# Minibinder design against a phage RmlC-like jelly roll protein

The target is an RmlC-like jelly roll fold protein from an unclassified Caudoviricetes phage, possibly a single domain of it.

Target sequence: MQVSAAINGVRVTPPSQTDLMIESFKENIGELANHLRAMDNDTTSIVEYFASDSYVREMVIPAGTCVIGRVHKTDCINILLEGDIVIVDNDGNRKEMKAPKVFIAKAGHQKAGFALTDTRWLNCFSCKEEQLSDVVNHFTVETEEEYMRLLENKL

Starting minibinder, 90 residues: NKNIDEAFSFRFLYEEIKNEKAKEFVVDLPFFLIFNILTLQKAVEEKGLEEVIDEFLDEAMEEFKEYGGSEEAAKRLKKGLKKFLKKVLS

In silico complex, binder last:
Amino acid sequence: MQVSAAINGVRVTPPSQTDLMIESFKENIGELANHLRAMDNDTTSIVEYFASDSYVREMVIPAGTCVIGRVHKTDCINILLEGDIVIVDNDGNRKEMKAPKVFIAKAGHQKAGFALTDTRWLNCFSCKEEQLSDVVNHFTVETEEEYMRLLENKL
Amino acid sequence: NKNIDEAFSFRFLYEEIKNEKAKEFVVDLPFFLIFNILTLQKAVEEKGLEEVIDEFLDEAMEEFKEYGGSEEAAKRLKKGLKKFLKKVLS
Repeated sequence: MQVSAAINGVRVTPPSQTDLMIESFKENIGELANHLRAMDNDTTSIVEYFASDSYVREMVIPAGTCVIGRVHKTDCINILLEGDIVIVDNDGNRKEMKAPKVFIAKAGHQKAGFALTDTRWLNCFSCKEEQLSDVVNHFTVETEEEYMRLLENKL
Repeated sequence: NKNIDEAFSFRFLYEEIKNEKAKEFVVDLPFFLIFNILTLQKAVEEKGLEEVIDEFLDEAMEEFKEYGGSEEAAKRLKKGLKKFLKKVLS
């Protein structure tokens, strides 16, 4: 079965130079995320911070955990506060990130990550406190397909 | 306190693996699964759930052992992944 031929480490990382491979990754990550969404997630935890018009969402990811993130509607500041993590994004780029690091996460991209060590990953937003239950849906959607539909509906 | 991100974990096994190549294999398993989930779903339609899971896991565990994973670790990893794959592919 072709599945076993892709287990070698080089071939589990999508090459960024092939549009077919990138398109397959986007479709596959969305499908896996849909199945995982139907399951309870008691593996990671969320810590939330509100101050005036600021919101920080911290994800605590134990070592040995794979996480599929939601898709941001706008670019946002991210902080890798603690830990080492391998990231594969929608463009097929695989990289290892080591804390501490401050960076901008691009809108429209869904990522998968594997925590090599216990990891603390922060998303930072401008947000009012009374929108706590709506904050995640205000800033994110579940898949890249949903993001593209939002862009089309606004045109 | 709603956790909306999707996750699954190899934590107990991952921390116990001493061989660095075998650890790297476990790191890449979720990405490999992401790359192949649609192919596995198609195979389930043709062969059935149990056969597809057993074939996938048997091949994955042989490669894990080729990278220096122990037979005991392979059995534990296979058991955990089988439970997970049954949920994801059904």

The site includes target strands bearing C66, I68, V86 and F114, and a helical stretch around N28, L32 and H35. The binder meets it mainly with its N-terminal loop, strand and first helix. All structures and effects here are model-based predictions, untested by experiment.

Each design makes replacements in the reference, the best binder so far.

## I4F, V26Y, V88Y

The I4F, V26Y, V88Y design is dropped, as it is predicted to bind far worse. In the reference, binder I4 rests on target R70 and V136, binder V26 grazes target F114, and binder V88 meets target H35. The aromatic rings may crowd these spots, but no reliable pose emerges to show it.

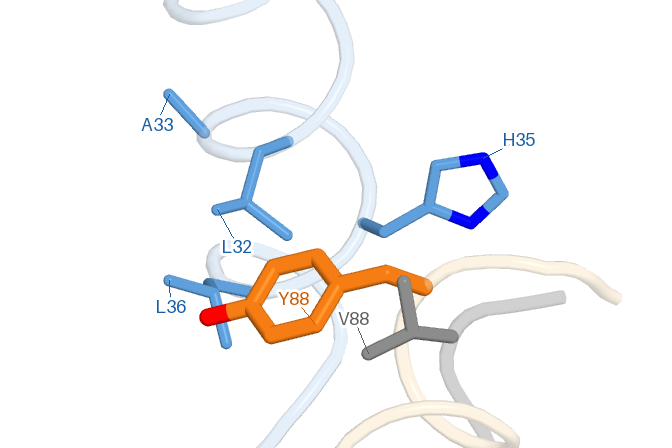
V88Y laid onto the earlier pose near target L32, H35 and L36, with the old side chain gray, the new one orange and target residues blue. Here and below, any dashes link polar atoms that lie close in one sampled model; the text counts only contacts that most of the models share.

## A60V

The model estimates that A60V leaves binding about unchanged. A60, in the second helix, has no lasting target contact, and valine only brushes target V3, probably too lightly to matter.

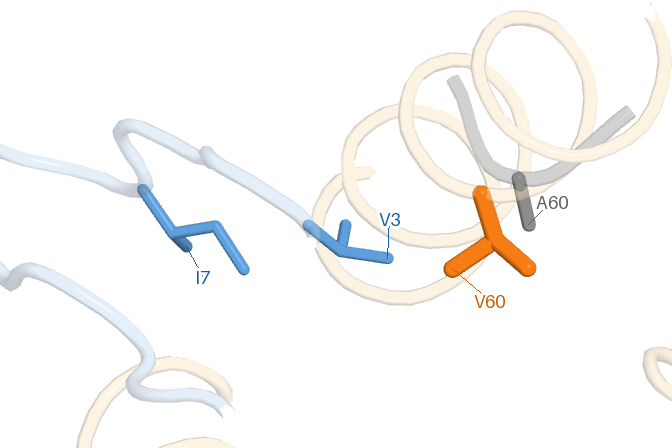
A60V with target V3 and I7.

## V88Y

With V88Y alone, the design is predicted to be a weaker binder than the reference. Tyrosine, in the third helix, packs against target L32 and H35 but loses valine's backbone hydrogen bond to H35. Distant contacts also go, including binder Y14 on target L116, suggesting that the ring disturbs the wider fit.

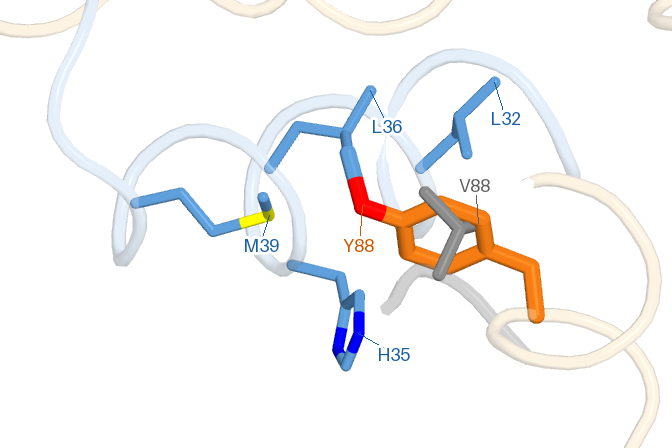
V88Y with target L32, H35, L36 and M39.

## L40H

The computed affinity of L40H is far lower than the reference's. L40 makes no steady target contact, and the variant has no dependable pose, so contacts offer no explanation. A polar ring may disrupt the first helix's packing within the binder.

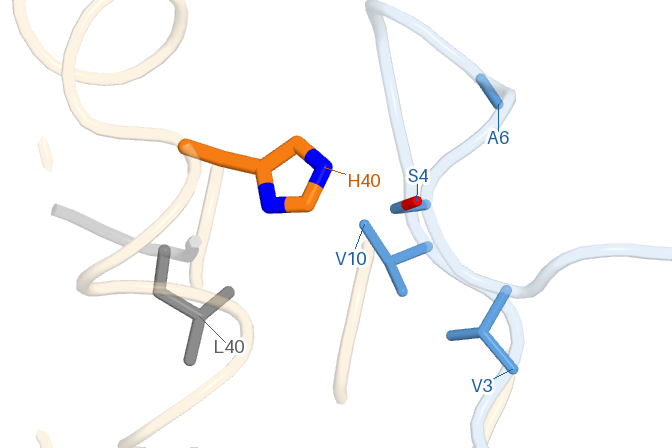
L40H with target V3, S4, A6 and V10.

## F31V, L38K, V52N, Y67F

When F31V, L38K, V52N and Y67F are modeled together, the complex is greatly destabilized and has no trustworthy pose. Binder F31 normally covers target V86, V88, A112, G113 and F114, a largely nonpolar patch that valine probably cannot fill. Binder L38 lies along target E27, N28 and E31, while positions 52 and 67 are off the interface. No single replacement can be blamed.

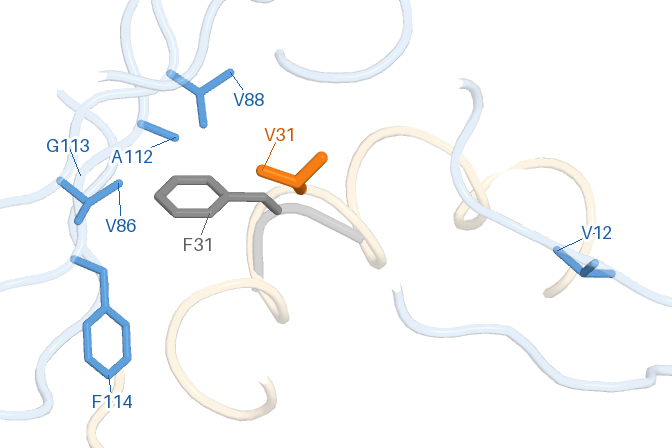
F31V with target V86, V88, A112 and F114.

## F8N, R11K, I34V, E63M

For F8N, R11K, I34V and E63M, the prediction is much weakened binding, without a reliable pose. In the reference, binder F8 packs against target L36 and C66, and binder I34 against target F25, N28, I29 and L32. Binder R11 touches target P62, and binder E63 skims target S4. Lost nonpolar bulk may hurt in this setting, though the effects cannot be separated.

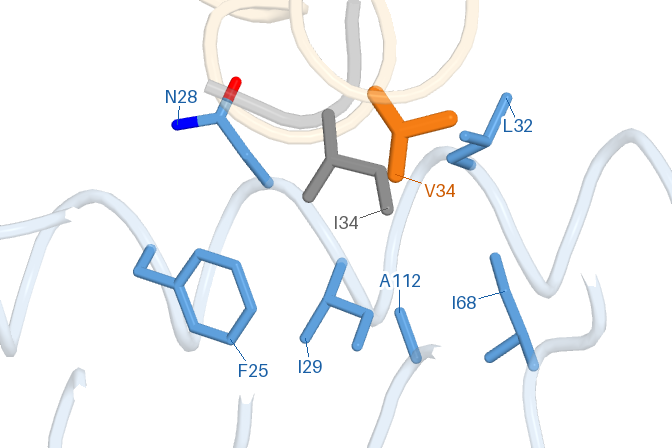
I34V laid onto the earlier pose near target F25, N28, I29 and L32.

## Y14L, I34A, F35R, V88L

The Y14L, I34A, F35R, V88L design is predicted to bind worse and is set aside. In a shifted pose, binder L14 keeps target G64 and F114 but loses A63 and L116, including tyrosine's hydrogen bond to the L116 backbone. Binder A34 retains only target I29 and L32.

Binder R35 stays on target F25 and adds a backbone hydrogen bond to N28. Binder L88 gains target L32 but loses the bond to H35. Thinner packing plausibly outweighs the gains.

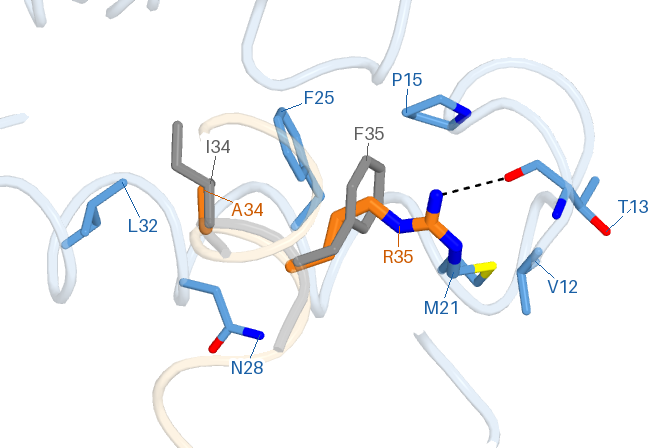
F35R and I34A with target M21, F25, N28 and L32.

## F12L, P30A, F32W

The model estimates that F12L, P30A and F32W greatly boost binding, and this design becomes the reference. The pose shifts. Binder position 12, previously without steady contact, now forms a backbone hydrogen bond with target G64, and binder D5 and A7 pair with the backbones of target R70 and I68.

Binder A30 keeps proline's contacts with target C66 and F114, while the larger W32 lies on target V12 and P14 instead of V3 and V12. Better backbone pairing may explain the gain, but credit belongs to the set.

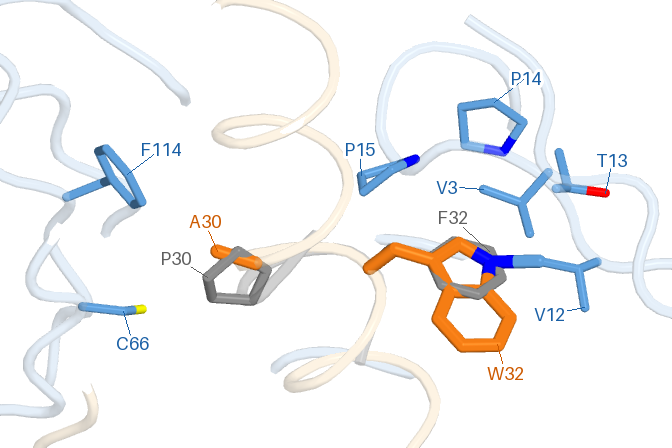
F32W and P30A with target V12, P14, C66 and F114.

## I37F

Built from this reference, I37F is predicted to be the stronger binder and is carried forward. Isoleucine packs only against target L32. With another shift in pose, phenylalanine spans target E31, L32 and H35, and the backbones of binder F37 and L38 hydrogen-bond to target N28. The broad ring appears to suit this face of the target helix.

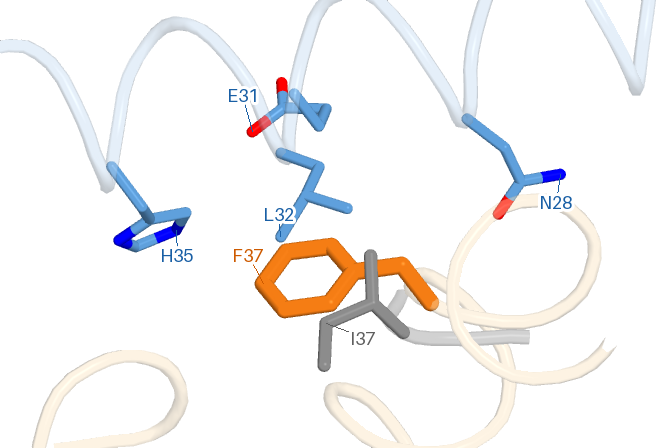
I37F with target N28, E31, L32 and H35.

## W32F, E59Q, E63M, K87Y

With W32F, E59Q, E63M and K87Y, expected affinity is far lower. Binder position 32 trades target I7, V10 and V12 for V3 and A6. Binder Q59 grazes target V3, binder M63 meets target I7, and binder Y87 keeps target M39 while bonding to the A38 backbone. The pose moves, and binder F8 loses its pairing with target I68, which may matter more than these local gains.

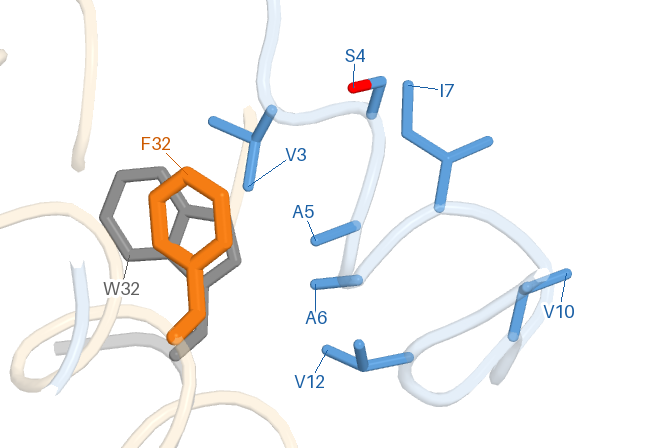
W32F with target V3, A6, I7, V10 and V12.

## F8I, A30G, N36V, L38V

Modeling F8I, A30G, N36V and L38V destabilizes the complex. Binder position 8 loses its packing on target L32, L36 and I68, and its backbone partner slips from I68 to C66. Binder G30 gives up target F114 and scarcely reaches C66; glycine may also loosen the helix. Binder V36 makes only glancing contacts, and V38 keeps leucine's. The shifted pairing and lost packing are plausible causes.

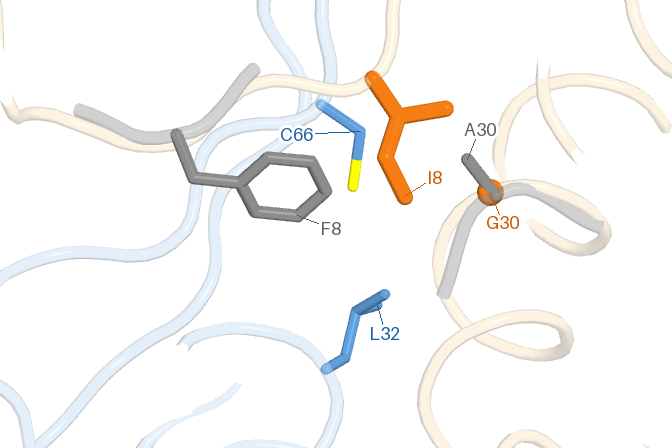
F8I and A30G, with the old binder laid onto the new pose, near target L32 and C66.

## Q41L

For Q41L, predicted binding is essentially unchanged, and the reference stays. Glutamine's hydrogen bond to target H35 gives way to leucine packing on target E31 and H35, apparently an even trade.

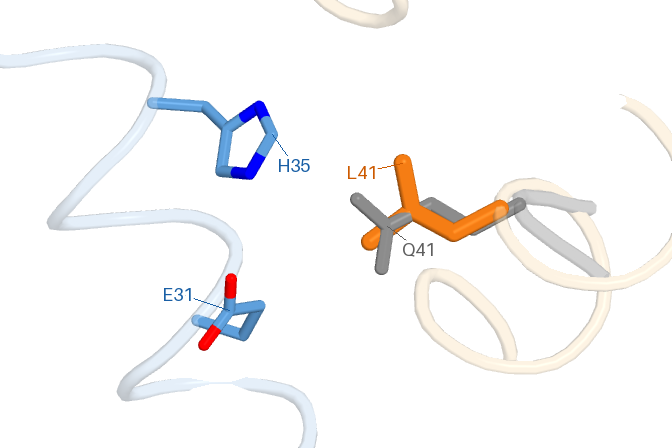
Q41L with target E31 and H35.

## I4D, F8N, S9G, I34V

The I4D, F8N, S9G, I34V design is kept as the new reference, since it is predicted to bind better. The pose shifts, and binder position 4 leaves target V136 for I46, a salt bridge with R57 and a backbone bond to N41, despite the like charge of nearby target E48.

Binder N8 keeps the pairing with target I68 and exchanges ring packing for a hydrogen bond to T44. Binder G9 gives up serine's bonds to target N41 and T43, and binder V34 still meets target I29, L32 and I68. The loop's new polar contacts may drive the gain. F8N and I34V also appeared in a much poorer design, so their value seems to depend on context.

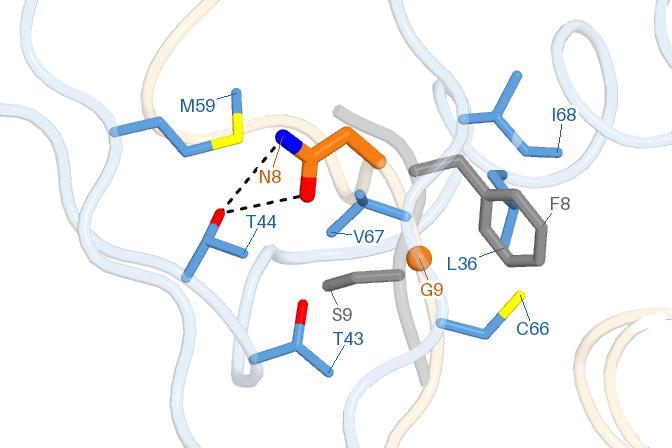
F8N and S9G with target L36, T43, T44 and I68.

## A43I, V52L, E63D

The model estimates that A43I, V52L and E63D make little difference to binding. Binder I43 packs against target I7, which binder L52 just reaches, and binder D63 brushes target S4. These additions near the target's N-terminus seem peripheral.

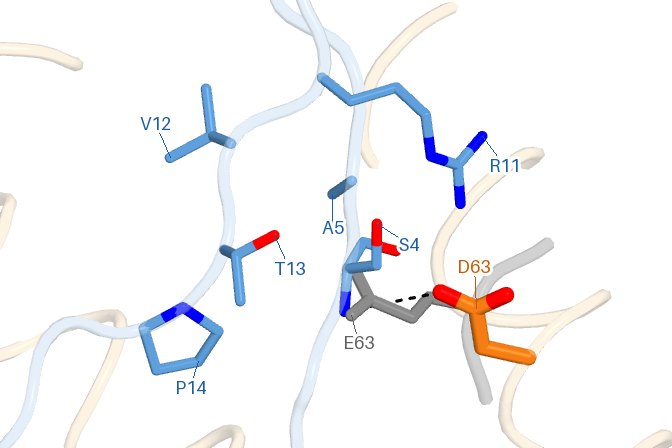
E63D with target S4, A5, R11 and V12.

## E15D, W32F, F35Y, E55I

With E15D, W32F, F35Y and E55I, the design is predicted to be neither stronger nor weaker. Binder D15 stays on target A63 and no longer sits close to the like-charged D118. Binder Y35 keeps target F25, N28 and V88 but loses A112, and binder I55 has no steady contact. Binder F32 moves from target V10 and V12 to V3, A6 and I7, so W32F by itself need not explain the earlier large loss.

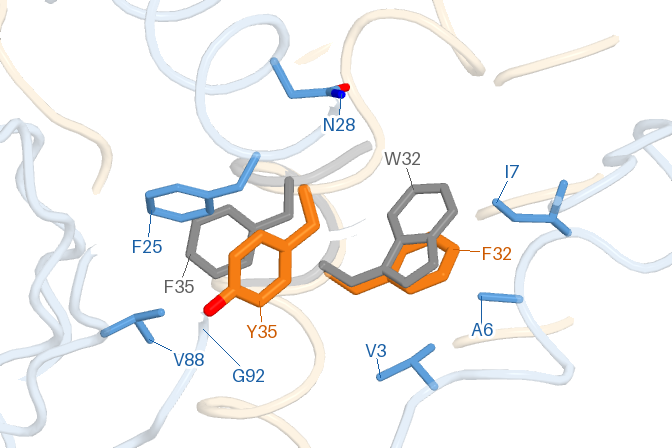
F35Y and W32F with target V3, I7, F25 and V88.

## D5E, R11I, K47Y, F84I

The computed affinity with D5E, R11I, K47Y and F84I is about the same. Binder E5 preserves a backbone bond with target N41, which needs no particular side chain. Binder I11 trades target P62 and A63 for T43, G64 and T65, and binder Y47 reaches target I7. Binder I84 loses target L36 and M39, but binder V88 picks up target L32 and L36, perhaps compensating.

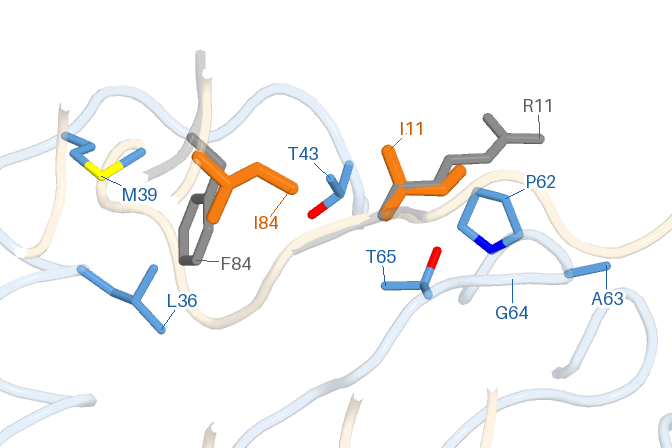
R11I and F84I with target L36, M39, T43 and T65.

## F10M, V27I, A60S

When F10M, V27I and A60S are modeled, the complex is about as stable as before. Binder M10 retains both packing and backbone pairing with target C66. Binder I27 adds target L116 to F114, and binder S60 grazes target A5. These mild changes appear to preserve the fit.

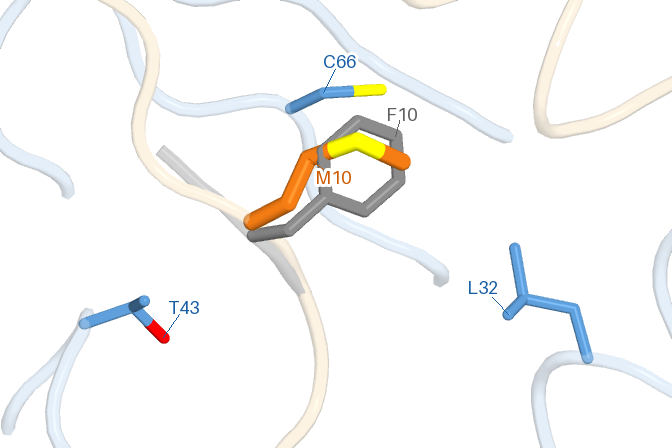
F10M with target L32, T43 and C66.

## The best design and what the target favors

The best design carries I4D, F8N, S9G, F12L, P30A, F32W, I34V and I37F. It has a confidently modeled interface and is predicted to bind far better than the start.

Final sequence: NKNDDEANGFRLLYEEIKNEKAKEFVVDLAFWLVFNFLTLQKAVEEKGLEEVIDEFLDEAMEEFKEYGGSEEAAKRLKKGLKKFLKKVLS

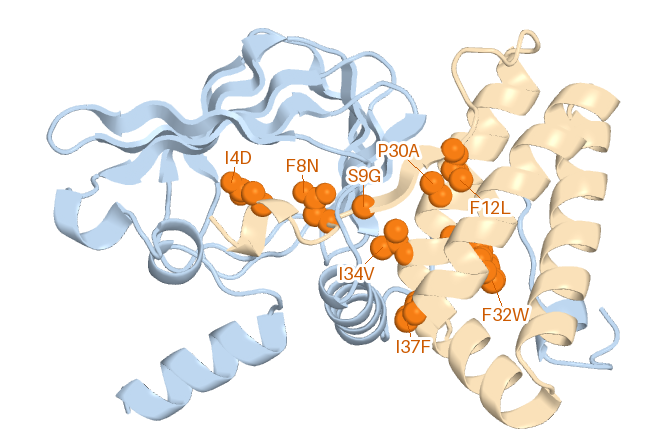
The final complex, with the target pale blue, the binder pale orange and side chains that differ from the start as orange spheres.

The predictions favor an extended segment whose backbone pairs with the target, here binder N8, F10 and L12 with target I68, C66 and G64. Ahead of it, an acidic residue at binder position 4 suits target R57, though it was tried only alongside other replacements.

The first helix supplies most of the nonpolar packing. The favored arrangement has binder F31 over target V86, V88 and F114, alanine at 30, a branched aliphatic residue at 34, and aromatics at 32 and 35. A ring at binder position 37, against target E31, L32 and H35, is the only gain isolated to one replacement.

The predictions argue against histidine at binder position 40 and tyrosine at 88. Shrinking binder Y14 or F31, cutting position 30 to glycine or 34 to alanine, and disturbing the backbone pairing also look risky, although that evidence comes from combined replacements. Extra light contacts with the target's N-terminus bring no clear predicted benefit.